The target was the bacterial UPF0125 protein bn96_0230.

Target sequence: MKVGVVFANRTRHAWLTVDVPEGSTVQQVVETSGIMKQFPEINLEQHKTGIFGKAVKLDAVVEEGDRVEIYRALTADPKKVPRKAAAGKDAAAPAKDTAPKA

Starting nanobody, numbered sequentially along the chain: QVQLVETGGGSVQAGDSLTLSCAASERSDDTVRLGWYRQVPGKEREPVAALLVLGGITNYADSVEGRFTISRDNAKNTMYLRMSSLKPEDTAVYYCAALVINYYDEAYQYWGQGTQVTVSS

The two are predicted to dock like this:
């Protein structure tokens, strides 16, 4: 199935199309696409990912025609670093939706 | 705790242009994507446009590609959706959204209250 991948830094960007097996995850799409060779600074521990129109994580399964987005790296802020608080619920949790009522 | 407020909705005729604004209550260092969504009553909210904060790259739904433009004014902490060549099928409530991913890898999408756009033939 065909899936898109996009990344930009301050000076350049790439939009790639990759054929991946059905059941592929966001992580597998990024690794297979070759975008990490074009942008060696990409580190999936630091650069979070999503799908256009969705708020999903690395282990999300992609669908035909999805567009995977690679976001900016997280900036460690020493003023905001708590000591191991709230460590038990973060493994690939789906994004929370705060939408107003319809 | 980002609060978003849309303005600029209204009623227009097919072929007209309209620009929506989305003001954010505060700047957030954890924001990774800004976007516009729309919803027709009885249907699911659908993506319209996205702007990736780093690099400013834009992405659009196929139905609006070439007609709509998302942009940002960082000094005013405001995002825009310029809609050209409007069609009756663009009639919807438009929501701005900000995707935040924090240090703990928790993802939150914050939404505005919505602004109505109505396009008559």

All structures and effects on binding were computational predictions, and none was measured.

In step 1, the binder was changed by A50->S in CDR2 and Y103->K in CDR3. A50 had packed on target F52, while Y103 had no stable contact. What followed was a large predicted impairment of binding. The variant could not be placed reliably, leaving the cause unresolved, and the starting design was retained.

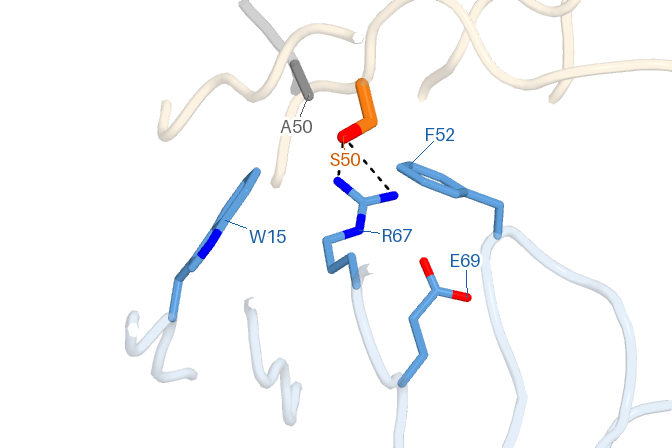
Binder A50->S near target F52, R67 and E69, with the old side chain gray, the new one orange and target residues blue. Only one of the repeated predictions is pictured each time, with dashes for its possible hydrogen bonds; the text goes by what most predictions agree on, which may be fewer bonds.

Step 2 combined D29->Y in CDR1 with D105->Q in CDR3. The D29 backbone had hydrogen-bonded to target R72, and D105 had formed a salt bridge with target K48. Predicted binding was far down against the starting design. No dependable pose emerged, although neutral glutamine could not have preserved the salt bridge, which may have contributed.

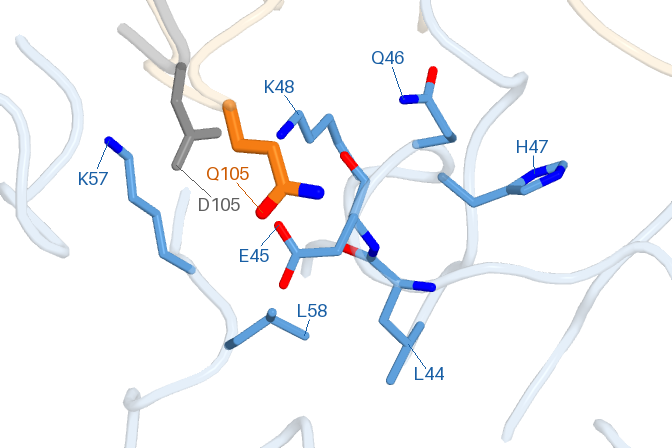
Binder D105->Q near target Q46, H47 and K48, with the variant overlaid on the earlier pose.

Step 3 introduced R33->N in CDR1 and Y104->D in CDR3. R33 had formed a salt bridge with target E69 and hydrogen bonds to target Y71 and the I51 and K54 backbones; Y104 only grazed the target. The pair improved predicted binding, and both mutations were carried forward. In a shifted pose, N33 hydrogen-bonded to E69 and packed on target G53 and Y71, while D104 had no stable contact. Binder Y37 gained a hydrogen bond to the target F52 backbone. The shorter asparagine may have allowed a better fit while still offering a donor to the carboxylate.

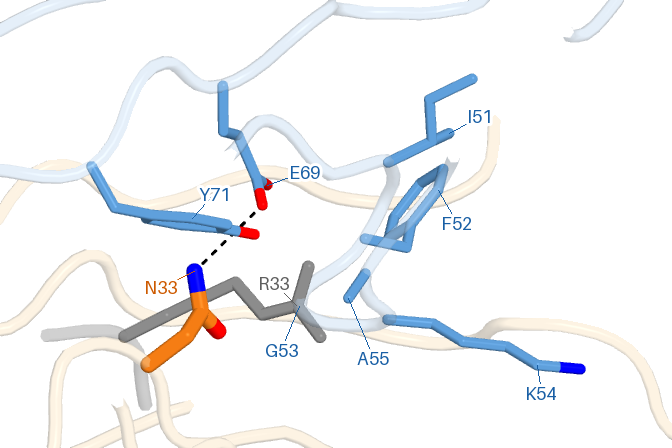
Binder R33->N among target G53, E69 and Y71.

Step 4 made E26->Y in CDR1 and Y103->Q. E26 had no lasting contact, whereas Y103 by then lay against target L74 and R83. With these mutations, affinity was expected to increase, and the variant became the best design so far. Y26 stayed unengaged, and the Q103 backbone hydrogen-bonded to target K80. Nearby, binder I101 gained a backbone hydrogen bond to target R72, and D105 packed on target A73 and L74. Removing the ring may have let CDR3 settle against this loop.

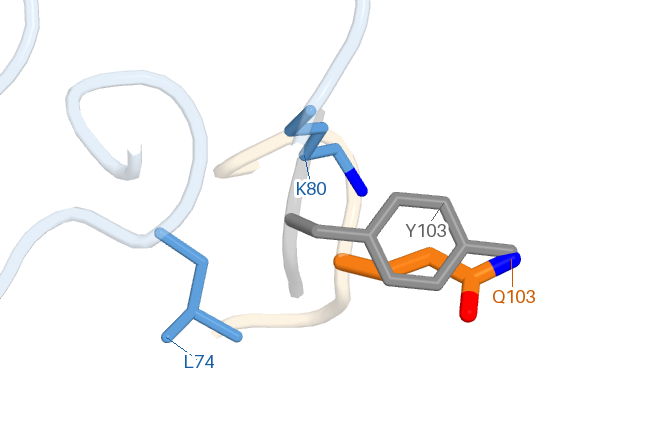
Binder Y103->Q near target L74 and K80, with the old binder overlaid on the new pose.

Step 5 paired N59->D in CDR2 with D105->W. N59 had packed on target F52 and R67, and D105 had hydrogen-bonded to target T75 and the L74 and T75 backbones. The variant was predicted to bind far less avidly than the best design so far. D59 gained a salt bridge to R67, and W105 packed on target Q46, H47, A73, A76 and P82, but the bonds to L74 and T75 vanished. Tryptophan cannot accept hydrogen bonds as a carboxylate does, and its added packing apparently did not compensate.

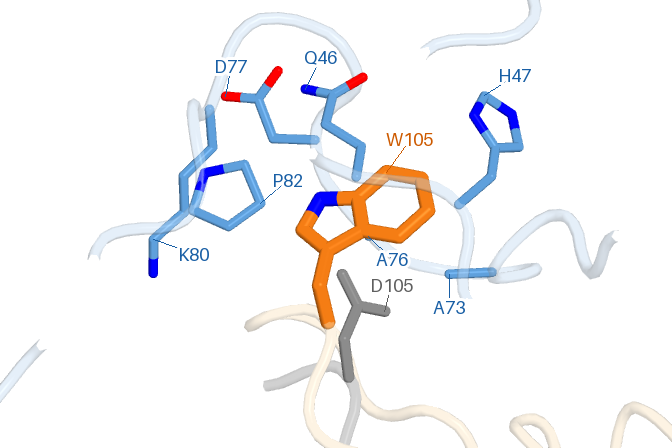
Binder D105->W among target Q46, H47, A73, A76 and P82.

In step 6, the binder was changed by A50->S and Q103->K. A50 had rested on target F52, and the Q103 backbone had bonded to target K80. No net effect on binding was predicted, and neither mutation was kept. S50 still packed on F52, while K103 only brushed target L74 and T75, and binder D105 lost some contact with that loop. The same two residues had fared far worse in step 1, suggesting that their effect depended on the rest of the binder.

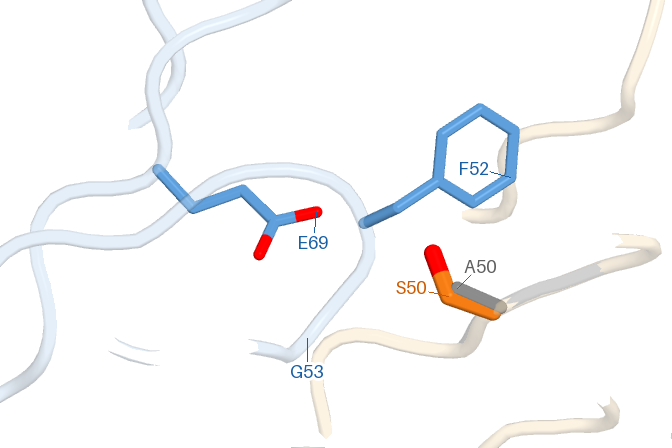
Binder A50->S beside target F52, G53 and E69.

Step 7 made I101->Y and Y108->M in CDR3. I101 had packed on target K48 and Y71, with a backbone bond to R72, and Y108 had packed on target K96. Computed binding was down against the best design so far. The pose moved: Y101 hydrogen-bonded to the K48 and R72 backbones but left Y71, and M108 found no stable partner. Either lost packing interaction could have mattered.

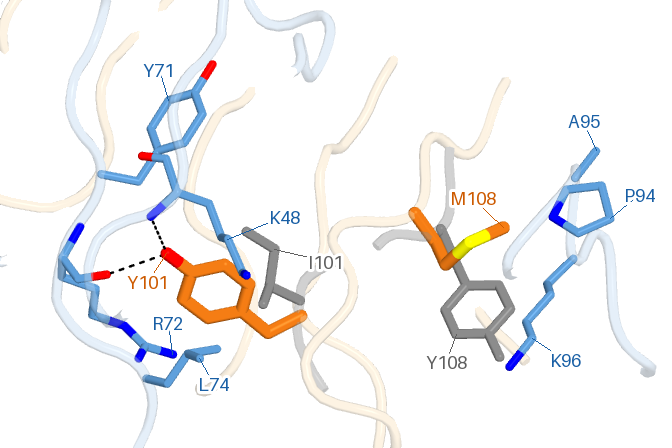
Binder I101->Y and Y108->M with target K48, Y71, R72, L74 and K96.

Step 8 introduced Q103->I and Y110->R in CDR3, where Q103 had bonded through its backbone to target K80 and Y110 had packed on target T98. The pair impaired predicted binding. I103 only grazed target L74, R110 had no persistent contact, and binder I101 lost its bond to target R72. Arginine may have been a poor substitute for a flat ring beside the target's lysine-rich tail.

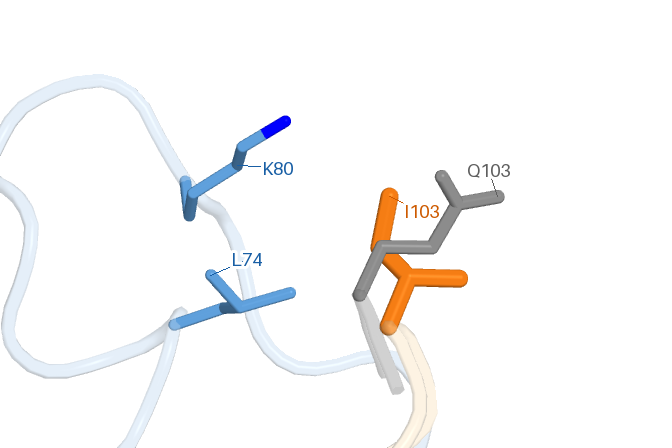
Binder Q103->I near target L74 and K80.

Step 9 combined the reversion Y26->E with A50->S. Y26 had no stable contact, and A50 had packed on target F52. With these mutations, affinity was expected to rise, and both were carried forward. E26 remained unengaged, while S50 kept the F52 contact and hydrogen-bonded to target E69. A small hydroxyl joining binder N33 at this carboxylate was a plausible reason, but the bond had not appeared in step 6, and serine was never tested alone.

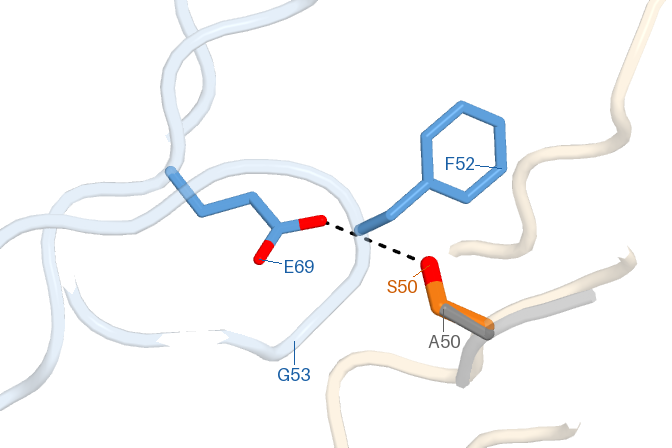
Binder A50->S with target F52, G53 and E69.

Step 10 made N33->L and Y108->N. N33 had packed on target G53 and bonded to E69, while Y108 had lain against target K96. The variant was predicted to bind much less avidly than the best design so far. Its placement was too uncertain to assign contacts. Leucine resembles asparagine in size but could not have donated a side-chain hydrogen bond to E69.

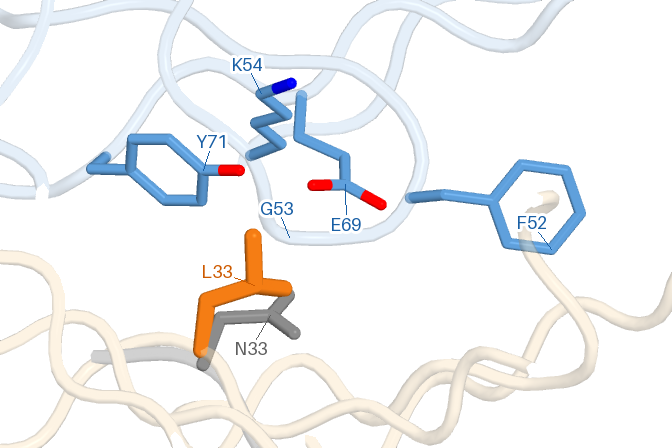
Binder N33->L near target G53, E69 and Y71, with the variant overlaid on the earlier pose.

In step 11, the binder was changed by N102->L and A107->K in CDR3. N102 had only brushed target L74, whereas A107 had packed on target A95 and paired backbone to backbone with K96. A large impairment of binding was predicted. L102 remained peripheral, and in the altered pose K107 lay on target A55 instead. Binder D105 gained a salt bridge to target K48 but lost its bond to the L74 backbone. A long cationic side chain may have fitted poorly beside K96.

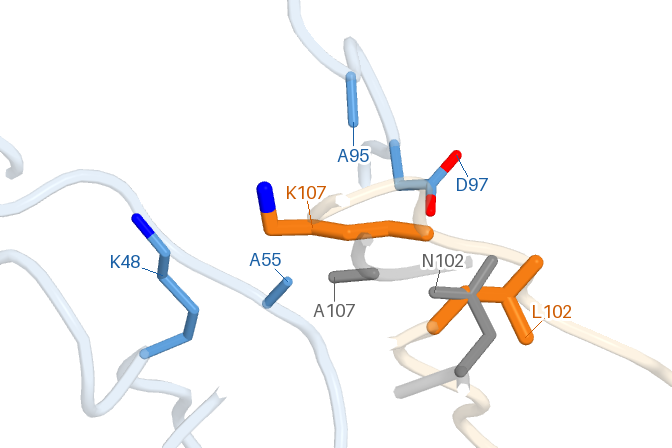
Binder A107->K and N102->L with target K48, A55 and A95.

Step 12 made L54->F and G55->S in CDR2. L54 had packed on target A8, N9 and R72, and G55 had grazed A8. Modelled binding was far down against the best design so far. F54 retained only R72, S55 met target H13, and binder I57 lost target V6. The rigid ring may have fitted less well than leucine, or the loop may have needed glycine's backbone freedom.

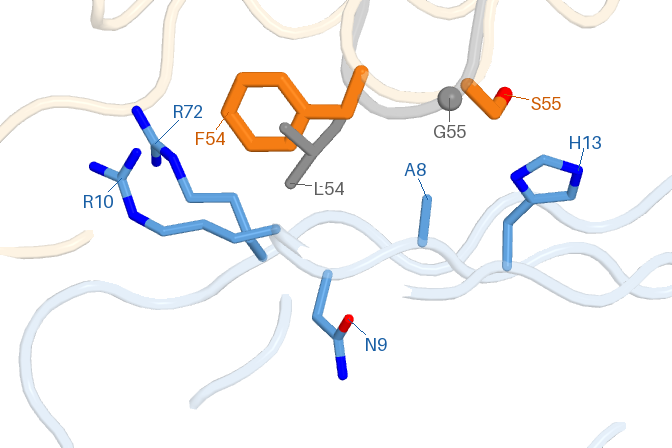
Binder L54->F and G55->S with target A8, N9, H13 and R72.

Step 13 paired N33->F with I57->V in CDR2. N33 had contacted target G53 and bonded to E69, and I57 had packed on target V6 and H13. The pair strongly impaired predicted binding. With the binder repositioned, F33 packed on target F52, G53, E69 and Y71 without the hydrogen bond, and V57 exchanged V6 for target W15. Covering a carboxylate with a nonpolar ring was probably unfavorable.

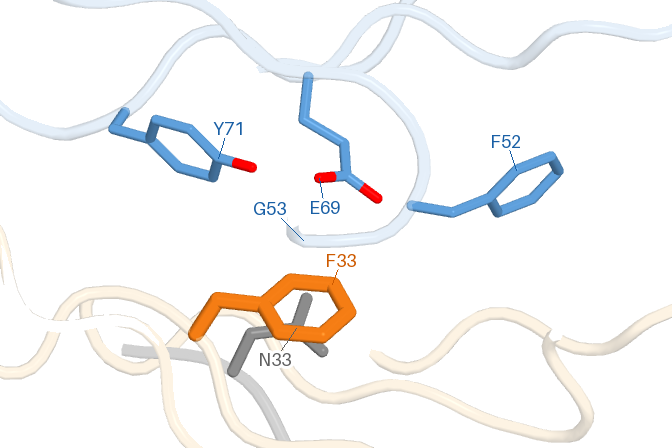
Binder N33->F among target F52, G53, E69 and Y71.

Step 14 introduced L99->I and Y108->F in CDR3. L99 had packed on target G53, A55 and Y71, and Y108 on target K96. Despite the conservative chemistry, affinity was expected to fall sharply. I99 kept its partners and added target K54, but the pose shifted, F108 disengaged, and binder D30 and V32 lost target R72. Branching nearer the backbone or removing the hydroxyl may have displaced the loops; the contacts did not distinguish these possibilities.

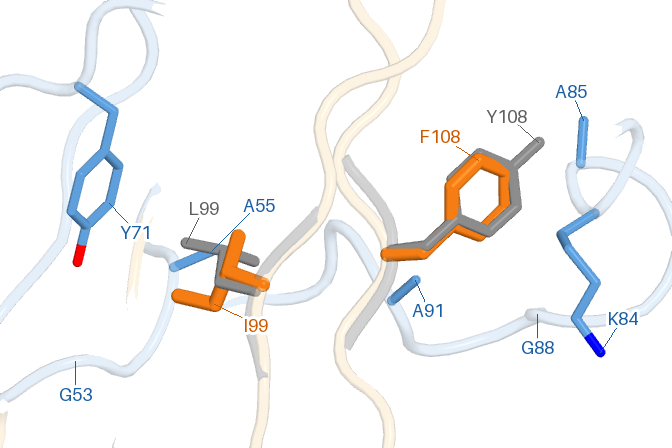
Binder L99->I and Y108->F with target G53, A55 and Y71, with the old binder overlaid on the new pose.

Step 15 made I57->R and Y108->D, replacing residues that had packed on target V6 and H13 and on target K96, respectively. The variant was predicted to bind far less avidly than the best design so far. The pose changed, and R57 kept its contacts and added target W15, while D108 formed no stable salt bridge to K96. Charged residues appeared to be poor substitutes for the packing at one or both positions.

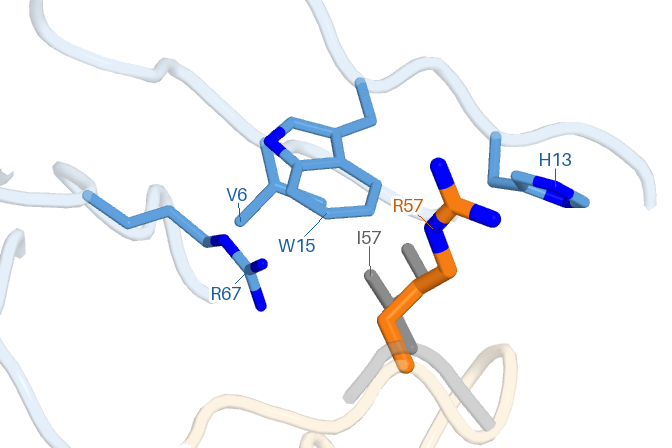
Binder I57->R among target V6, H13, W15 and R67.

In step 16, the binder was changed by N33->I and S50->A. Both original residues had hydrogen-bonded to target E69, with N33 also touching target G53 and S50 touching F52. A severe impairment of binding was predicted. No reliable pose was obtained. Neither replacement side chain could donate a hydrogen bond, which probably left E69 without its partners.

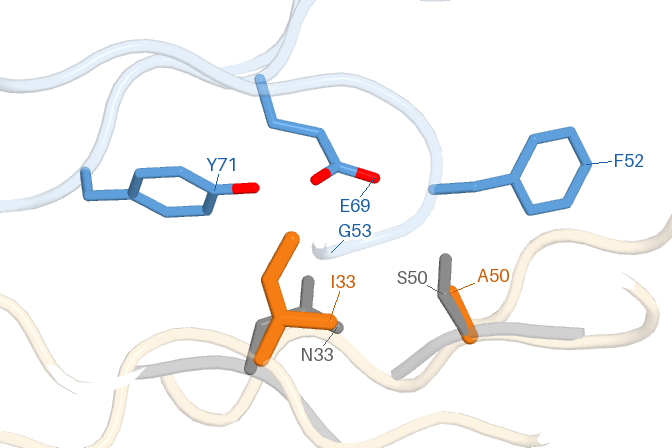
Binder N33->I and S50->A near target F52, G53, E69 and Y71, with the variant overlaid on the earlier pose.

Step 17 combined D30->T in CDR1 with S50->A. D30 had held target R72 by a salt bridge and a backbone hydrogen bond, and S50 had bonded to target E69. Predicted binding was far down against the best design so far. In a displaced pose, T30 only grazed target L74, A50 kept just its packing on target F52, and binder V32 and I101 lost their links to R72. Weakening the polar anchors at both R72 and E69 was the likely cause.

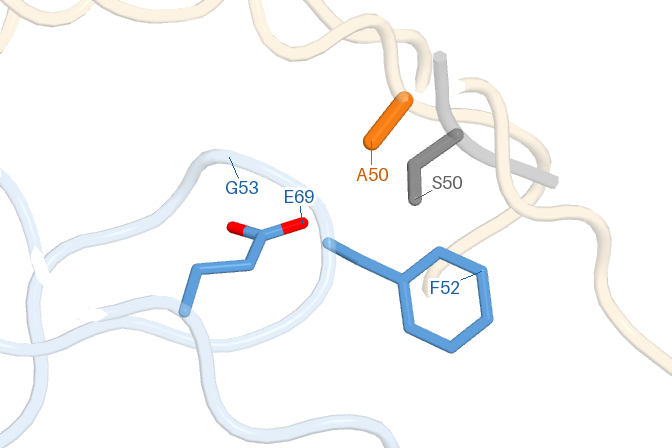
Binder S50->A beside target F52, G53 and E69.

Step 18 made L99->F and Y110->F. L99 had lain on target G53, A55 and Y71, and Y110 on target T98. The pair greatly impaired computed binding. F110 kept its contact, whereas F99 exchanged G53 for target A95, and binder D105 lost its bonds to the target L74 and T75 backbones. Together with step 14, this suggested that leucine's particular shape suited position 99.

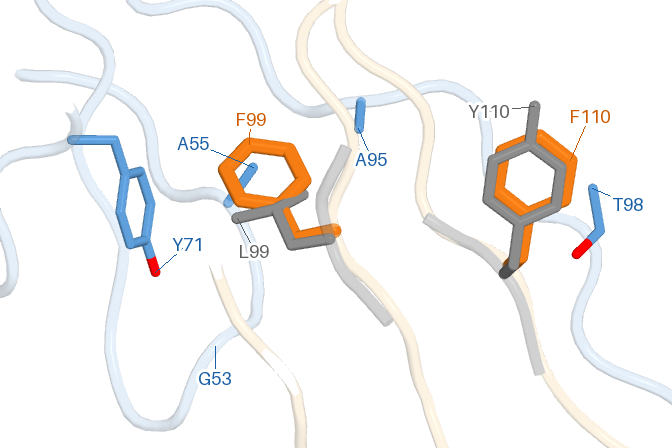
Binder L99->F and Y110->F with target G53, A55, Y71, A95 and T98.

Step 19 introduced D29->E and D30->E. D29 had only brushed target R72, while D30 had formed a salt bridge and a backbone bond with it. Affinity was expected to stay about the same, and neither mutation was kept. E29 remained marginal, and E30 kept the backbone bond without the salt bridge. That bond, or the retained negative charge, may therefore have mattered more than the ion pair itself.

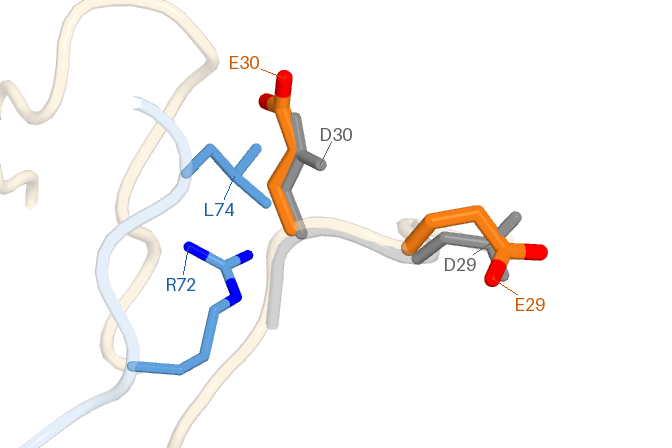
Binder D30->E and D29->E near target R72 and L74.

The best design overall came from step 9 and carried R33->N, A50->S, Y103->Q and Y104->D. Its interface was modelled with confidence, and it was predicted to bind far better than the starting nanobody.

Final sequence: QVQLVETGGGSVQAGDSLTLSCAASERSDDTVNLGWYRQVPGKEREPVASLLVLGGITNYADSVEGRFTISRDNAKNTMYLRMSSLKPEDTAVYYCAALVINQDDEAYQYWGQGTQVTVSS

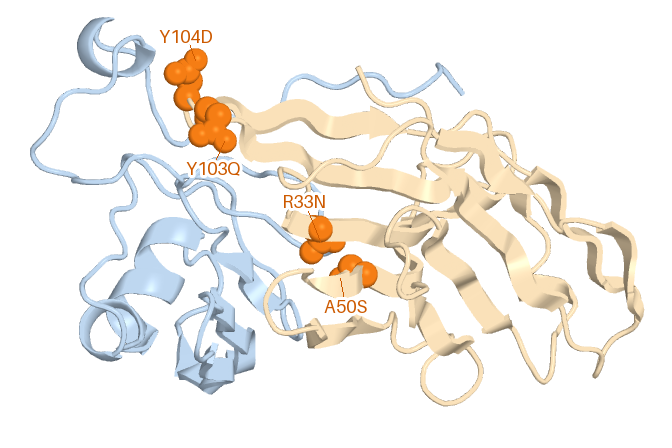
The final complex, with the target pale blue, the binder pale orange and side chains differing from the start as orange spheres.

Because mutations were always paired, preferences at single positions remained inferences. The predictions favored small hydrogen-bond donors, binder N33 and S50, facing target E69, and an acidic residue at binder position 30 beside target R72. They favored aliphatic packing around these anchors: binder V32, L52, L99 and I101 on target Y71, and binder L54 and I57 on the patch formed by target V6, A8, N9 and H13. In CDR3, they favored D105 accepting hydrogen bonds from target L74 and T75, and a small A107 with aromatic Y108, Y110 and framework W111 along target residues 95 to 100, secured by backbone pairing through binder A107 and Q109.

The predictions disfavored variants with nonpolar residues at binder position 33, aromatic residues at 54, 99, 101 or 105, added positive charge at 57, 107 or 110, or any tested replacement of Y108. Extra packing did not rescue designs that had lost their hydrogen bonds to target E69, R72 or the L74 and T75 backbones.